# Changing a nanobody against a rapeseed lipid-transfer protein

Our target is non-specific lipid-transfer protein 2 from Brassica napus.

Target sequence: ALSCGTVSGYVAPCIGYLTQNGPLPRGCCTGVTNLNNMARTTPDRQQACRCLVGAANSFPTLNAARAAGLPKACGVNIPYKISKSTNCNSVR

Starting nanobody, numbered sequentially along its chain: QVQLVESGGGVVQPGRSLRLSCAASGFLSSAIWLGWYRQAPGKQRELVASIVTRIDETNYADSVKGRFTISRDNSKNTMYLQMNSLKPEDTAVYYCATFTLIDEEYGYKIHWGQGTQVTVSS

A model of the two together, with the target as the first chain:
């Protein structure tokens, strides 16, 4: 099963973009792509979702529009919204 | 549990320099992201500079690019913000932050310092 340490590590390069006016870093989209590729089963995708929601709840300055749009910005089809309130049990 | 203490703030004239320090109580080397934020009166807190520690990738807000430098010294468990060519608009409370592992089950969380005041005035 995916650990939240691993999941959070993949998206750490995205923090500036997601929390402030920072640019979309070169490593951010690589991390999003790698996360998507390693979350191969429904349980893996649900776990990745829970890890990302937990990480998002750590950031008081999260840019909700950037977070929700990040998969599209990176050209990755992730089956859930990255937000503080996503229902991860509904992720298929 | 990581605790962060900022120092080095003060009152300086425009054009001068300051170096902020952020001492960590946990191991800074375990952080995967380090950052400096600032908050001016009546404004939202904004990210000023950051490091993605694994690849040593630095990023800066446009308003400070070329003037500020973020760095770290893992042996001293401290991160720094070198602020050159200071302007009155740099006046703010500056906060350091780390994104560090709390445990494998819950993963990483951002931790905040208490802030240090920087005032740039003639």
């Amino acid at each position: 099963a995916l650990s939240c340490g691993t999941v959070s590590g993949y998206v750490a390069p995205c923090i500036g973009y997601l929390t402030q006016n920072g640019p979309l870093p070169r490593g951010c989209c690589t991390g999003v792509t790698n996360l998507n590729n390693m979350a191969r089963t429904t349980p893996d995708r649900q776990q990745a979702c829970r890890c990302l929601v937990g990480a998002a709840n750590s950031f008081p300055t999260l840019n909700a529009a950037r977070a929700a749009g990040l998969p599209k910005a990176c050209g990755v089809n992730i089956p859930y919204k990255i937000s503080k309130s996503t229902n991860c049990n509904s992720v298929r | 549990q990581v605790q962060l203490v900022e120092s080095g703030g003060g009152v300086v004239q425009p054009g001068r320099s300051l170096r902020l320090s952020c001492a960590a109580s946990g191991f800074l080397s375990s952080a995967i992201w380090l950052g400096w934020y600032r908050q001016a009166p009546g404004k939202q807190r904004e990210l000023v500079a950051s490091i993605v520690t694994r690849i040593d990738e630095t990023n800066y807000a446009d308003s400070v690019k070329g003037r500020f430098t973020i760095s770290r010294d893992n042996s001293k468990n401290t991160m720094y913000l070198q602020m050159n060519s200071l302007k009155p608009e740099d006046t703010a409370v500056y906060y350091c932050a780390t994104f560090t592992l709390i445990d494998e089950e819950y993963g990483y969380k951002i931790h905040w310092g208490q802030g240090t005041q920087v005032t740039v005035s003639s």

Every structure and outcome here comes from computation, with nothing measured at the bench.

## 1. W33L+Y108F

Assuming the binder acquires W33L+Y108F, the predicted complex is about as stable as before. In CDR1, leucine keeps tryptophan's contact with target I15. The pose shifts, and CDR3 residue 108 trades target G5 for I15, A55, S58 and F59 while keeping S8. These new contacts bring no net benefit, so the starting design remains our parent, the best so far.

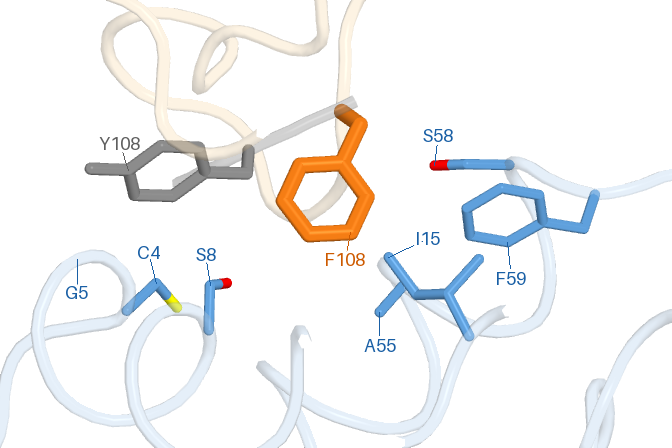
Y108F beside target S8, I15, A55, S58 and F59, with the old side chain gray, the new one orange and target residues blue. Throughout, dashed lines are the polar contacts of just the one model drawn; a bond that most other predictions lack is treated as absent in the text.

## 2. E104S+K109N

With E104S+K109N, the modelled association seems to hold. In CDR3, E104 only grazes target S3, C4 and G5, while K109 rests against S58. Neither shorter, uncharged replacement keeps a steady contact. Binder Y106 picks up target C4 and Q47, which may compensate. We keep the parent.

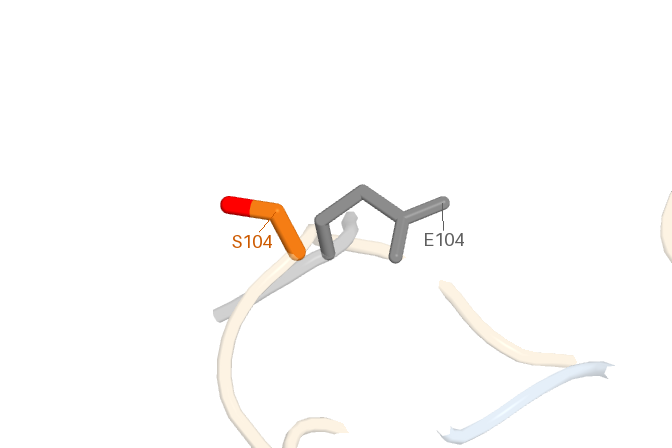
E104S, with the old binder overlaid on the new pose and no target residue near enough to draw.

## 3. E105D

Following E105D, predicted affinity increases over the parent. This CDR3 glutamate only brushes target C4, and the shorter aspartate has no lasting contact. Elsewhere, binder F99 gains target S58, and binder Y106 meets C4 and hydrogen-bonds to Q47. The benefit is probably indirect, though the same Y106 contacts appear in both earlier candidates without a gain. We carry E105D forward.

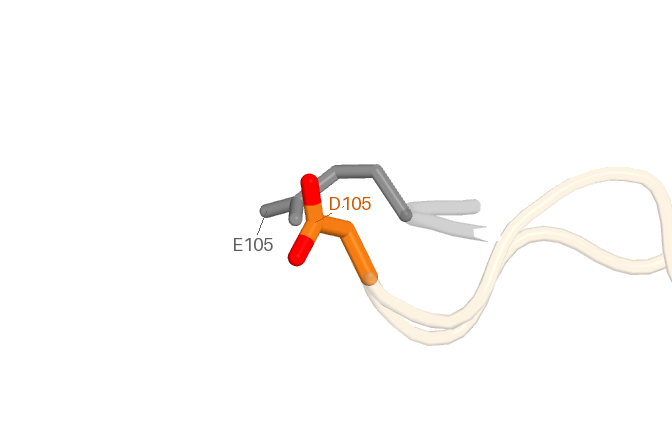
E105D, with the old binder overlaid on the new pose and no target residue in range.

## 4. W33L

If the binder takes on W33L alone, its engagement is expected to be severely impaired. Tryptophan lies against target I15, and with leucine no reliable pose emerges. Remember that candidate 1 tolerates this leucine alongside F108 and E105, so the need for the large ring apparently depends on context. W33 stays.

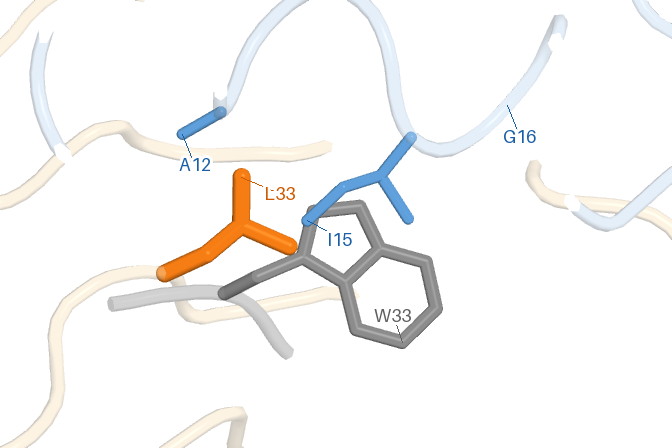
W33L beside target A12, I15 and G16.

## 5. F99L+L101A

Assuming the binder acquires F99L+L101A, the predicted complex is far less stable. In CDR3, F99 covers target I15, A55, S58 and F59, and L101 touches C4. Shrinking both removes hydrophobic surface and leaves no convincing pose. We cannot divide the blame from this candidate alone, and we drop both changes.

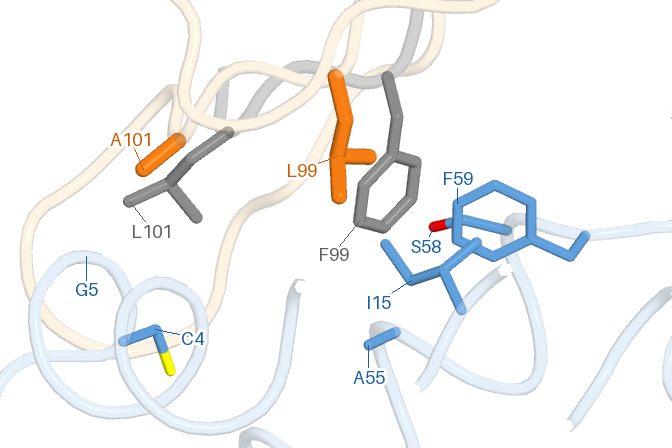
F99L+L101A beside target C4, G5, I15, A55, S58 and F59.

## 6. I32Y

With I32Y, the modelled association seems to deteriorate. This CDR1 isoleucine skims target S8 and A12, whereas tyrosine lies along G5, S8 and G9 and hydrogen-bonds to the G5 backbone. But binder F99 loses target S58, and binder Y106 loses Q47. The bulkier ring may win its contacts at CDR3's expense, and we keep I32.

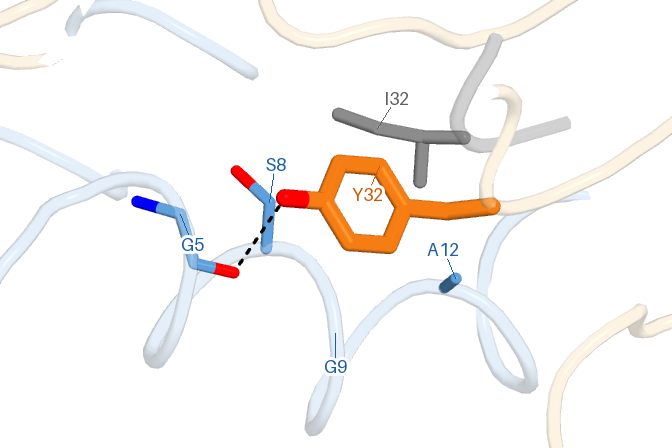
I32Y beside target G5, S8, G9 and A12.

## 7. L101I

Following L101I, predicted affinity decreases relative to the parent. The side chain moves from target C4 to G5. Binder F99 loses target S58, although binder Y108 gains a hydrogen bond to the C51 backbone. Isoleucine is leucine's size but branches nearer the backbone, so shape is the likely issue. L101 stays.

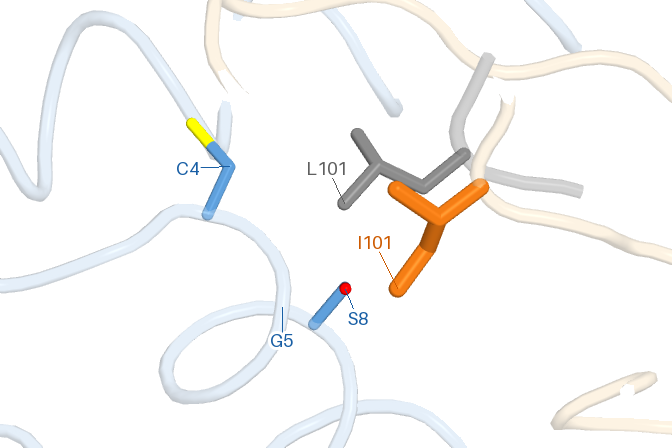
L101I beside target C4, G5 and S8.

## 8. Y108F

If the binder takes on Y108F alone, its engagement is expected to be preserved. Removing the hydroxyl costs a hydrogen bond to the backbone of target C4. The ring still meets target S8, C51, G54 and A55, and the residue's backbone still bonds to S58. The hydroxyl looks dispensable, but with nothing gained, the parent stands.

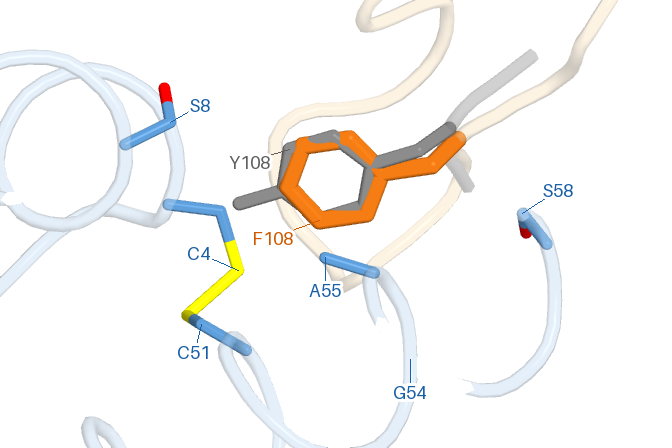
Y108F beside target C4, S8, C51, G54, A55 and S58.

## 9. F99L

Assuming the binder acquires F99L alone, the predicted complex is less stable. Leucine keeps target F59 but gives up I15, A55 and S58, and binder Y106 loses target C4 and Q47. Leucine seems too small to span this patch. The damage is milder than in candidate 5, suggesting that L101A adds harm there. We keep F99.

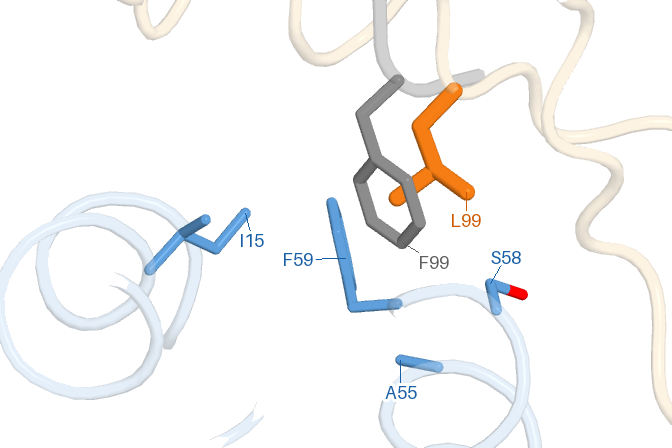
F99L beside target I15, A55, S58 and F59.

## 10. E104F

With E104F, the modelled association seems to weaken. In this parent, E104 touches target S3 and C4 and hydrogen-bonds to the backbone of C4 and G5. A carboxylate suits the exposed amides at the start of a helix. Phenylalanine cannot make those bonds and finds no steady contact. Serine may be tolerated in candidate 2 because that parent lacks them anyway. E104 stays.

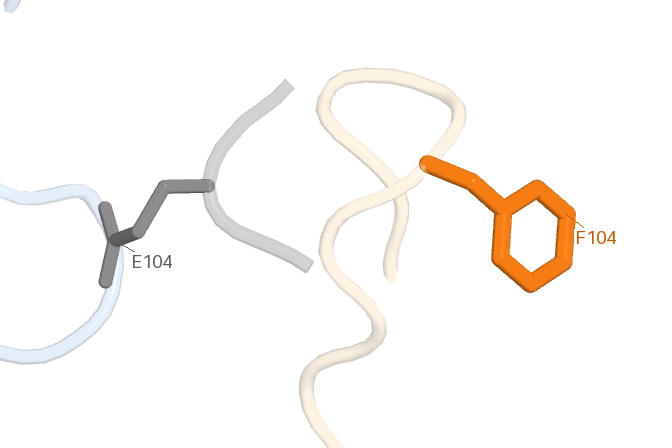
E104F, with the old binder overlaid on the new pose and no target residue close enough to show.

## 11. F99I

Following F99I, predicted affinity falls far below the parent's. Where phenylalanine spans target I15, A55, S58 and F59, isoleucine yields no trustworthy pose to inspect. We can infer that being hydrophobic is insufficient here, and that the ring's reach and flat shape matter. We discard this candidate.

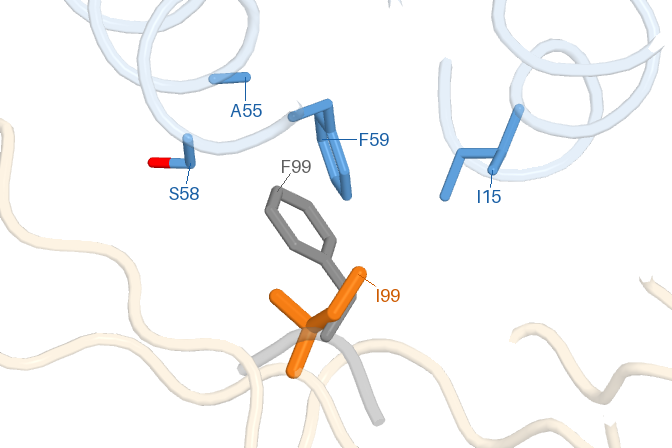
F99I beside target I15, A55, S58 and F59.

## 12. R54S+I110L

If the binder takes on R54S+I110L, its engagement is expected to be enhanced. In CDR2, a long, charged arginine grazing target G9 becomes a small serine grazing A12. In CDR3, leucine adds target S58 to isoleucine's contact with F59. Binder E104 gains hydrogen bonds to target S3 and C4, while binder Y106 lets go of C4 and Q47. Either change could be responsible, and both go forward.

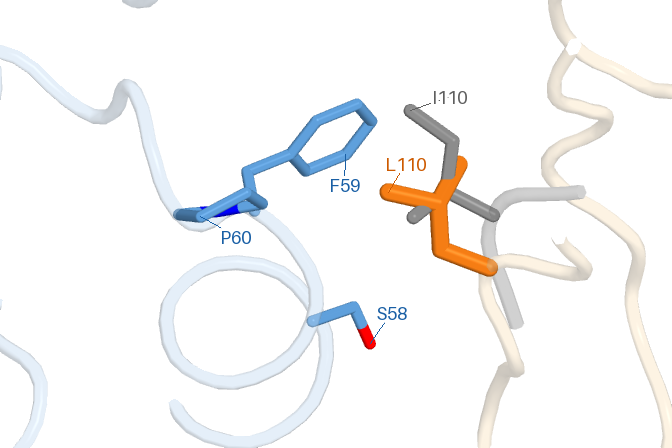
I110L beside target S58, F59 and P60.

## 13. F99R+L110G

Assuming the binder acquires F99R+L110G, the predicted complex is much less stable. Both original side chains press against target S58 and F59. Arginine brings charge to a largely nonpolar patch, and glycine removes a side chain altogether. Either could explain why no dependable pose remains. We keep the parent.

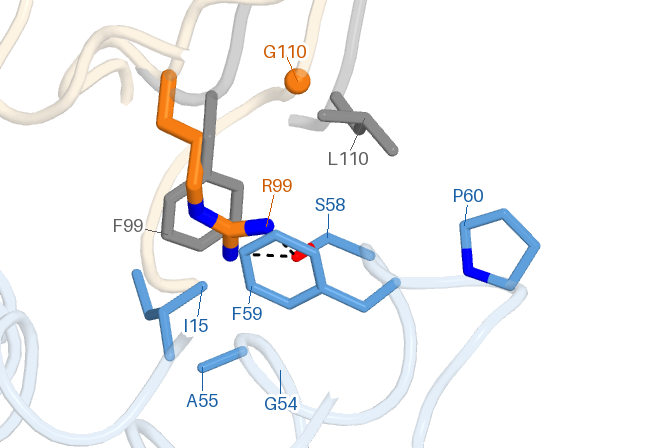
F99R+L110G beside target I15, G54, A55, S58, F59 and P60.

## 14. V52A

With V52A, the modelled association seems to improve. Valine touches target A12, while alanine, in a shifted pose, reaches both A12 and P13. Binder S54 and E57 gain hydrogen bonds to the target backbone at G9 and G27, respectively, though binder Y37 loses target T61 and binder L101 loses G5. The smaller side chain plausibly lets CDR2 settle closer. This becomes our parent.

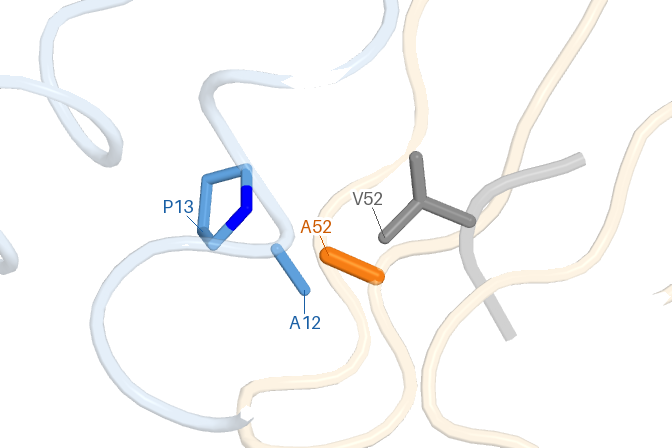
V52A beside target A12 and P13.

## 15. S54N

Following S54N, predicted affinity is maintained. Asparagine still touches target G9 but lacks serine's hydrogen bond to its backbone, while binder W33 gains target A12. Either that bond contributes little or the new packing makes up for it. We stay with serine.

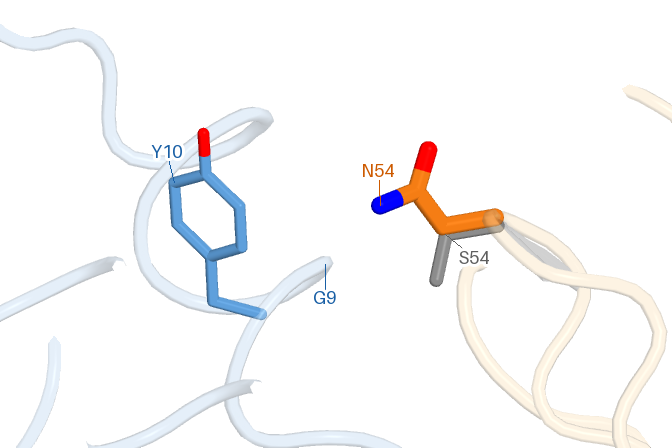
S54N beside target G9 and Y10.

## 16. L101F

If the binder takes on L101F, its engagement is expected to be impaired. The ring keeps target C4 and adds G5. Binder I32, L47 and Y108 also gain contacts, while binder A52 loses target A12. The contacts do not readily explain this decline. L101 stays.

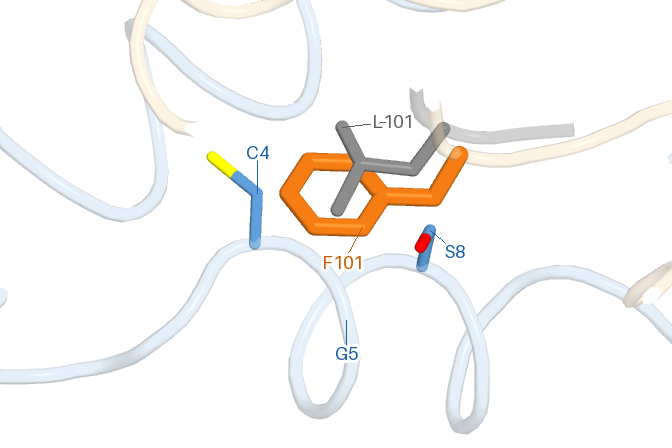
L101F beside target C4, G5 and S8.

## 17. F99Y+Y106L

Assuming the binder acquires F99Y+Y106L, the predicted complex is far less stable. Y99, with its added hydroxyl, keeps target I15 and F59 but loses A55 and S58. L106 gives up tyrosine's packing against target C4, Q47, R50 and C51, along with the Q47 hydrogen bond. The pose shifts, and binder S54 leaves target G9. We cannot separate the two effects, and we keep neither change.

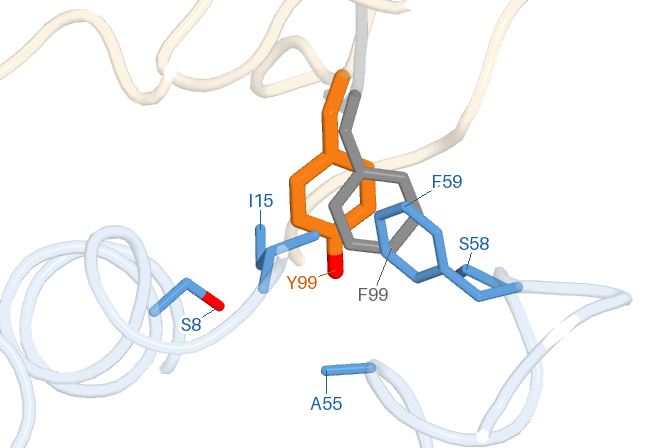
F99Y beside target S8, I15, A55, S58 and F59.

## 18. S54H+L101F

With S54H+L101F, the modelled association seems to hold. Histidine touches target G9 and Y10 without serine's hydrogen bond, F101 keeps target C4, and binder E57 loses its bond to G27. Since L101F alone is harmful, histidine appears to compensate, perhaps through its broader packing. The parent stands.

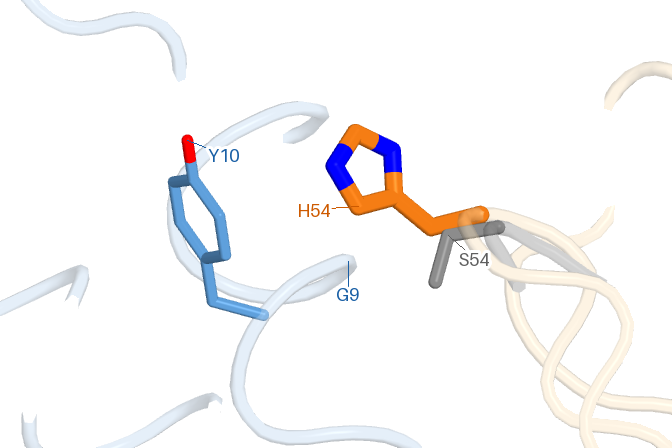
S54H beside target G9 and Y10.

## What the predictions favor

Our best design is candidate 14, carrying V52A+R54S+E105D+I110L. It has a confidently modelled interface and is predicted to bind far better than the starting nanobody.

Final sequence: QVQLVESGGGVVQPGRSLRLSCAASGFLSSAIWLGWYRQAPGKQRELVASIATSIDETNYADSVKGRFTISRDNSKNTMYLQMNSLKPEDTAVYYCATFTLIDEDYGYKLHWGQGTQVTVSS

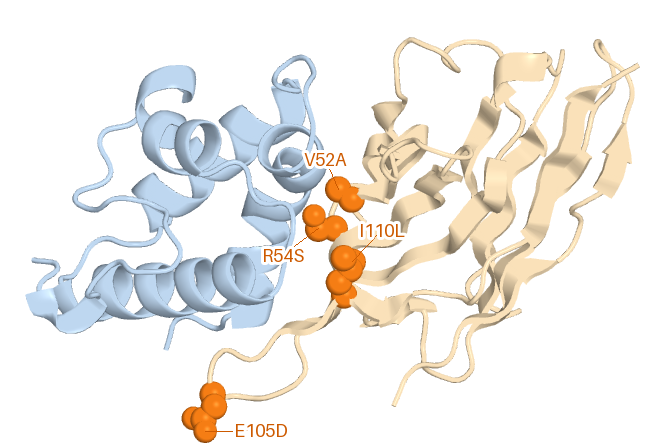
The whole final complex, with the target pale blue, the binder pale orange and side chains that differ from the start as orange spheres.

So what does this target want? The predictions favor hydrophobic cover over its I15, A55, S58 and F59. Binder F99 is central, and every candidate that replaces it fares worse. Binder W33 and L110 flank it, and either tyrosine or phenylalanine serves at 108.

Around target C4, they favor binder leucine at 101, glutamate at 104 and the shorter aspartate at 105. Binder Y106 reaches target Q47, though its own contribution is never isolated. Along target G9, A12 and P13, they favor a small alanine at binder position 52, with serine or asparagine at 54.

They disfavor shrinking W33 on its own, reshaping L101, and putting tyrosine at 32 or phenylalanine at 104. Extra contacts at one position are no guarantee of a predicted gain, so we judge each side chain by how the whole binder sits afterward.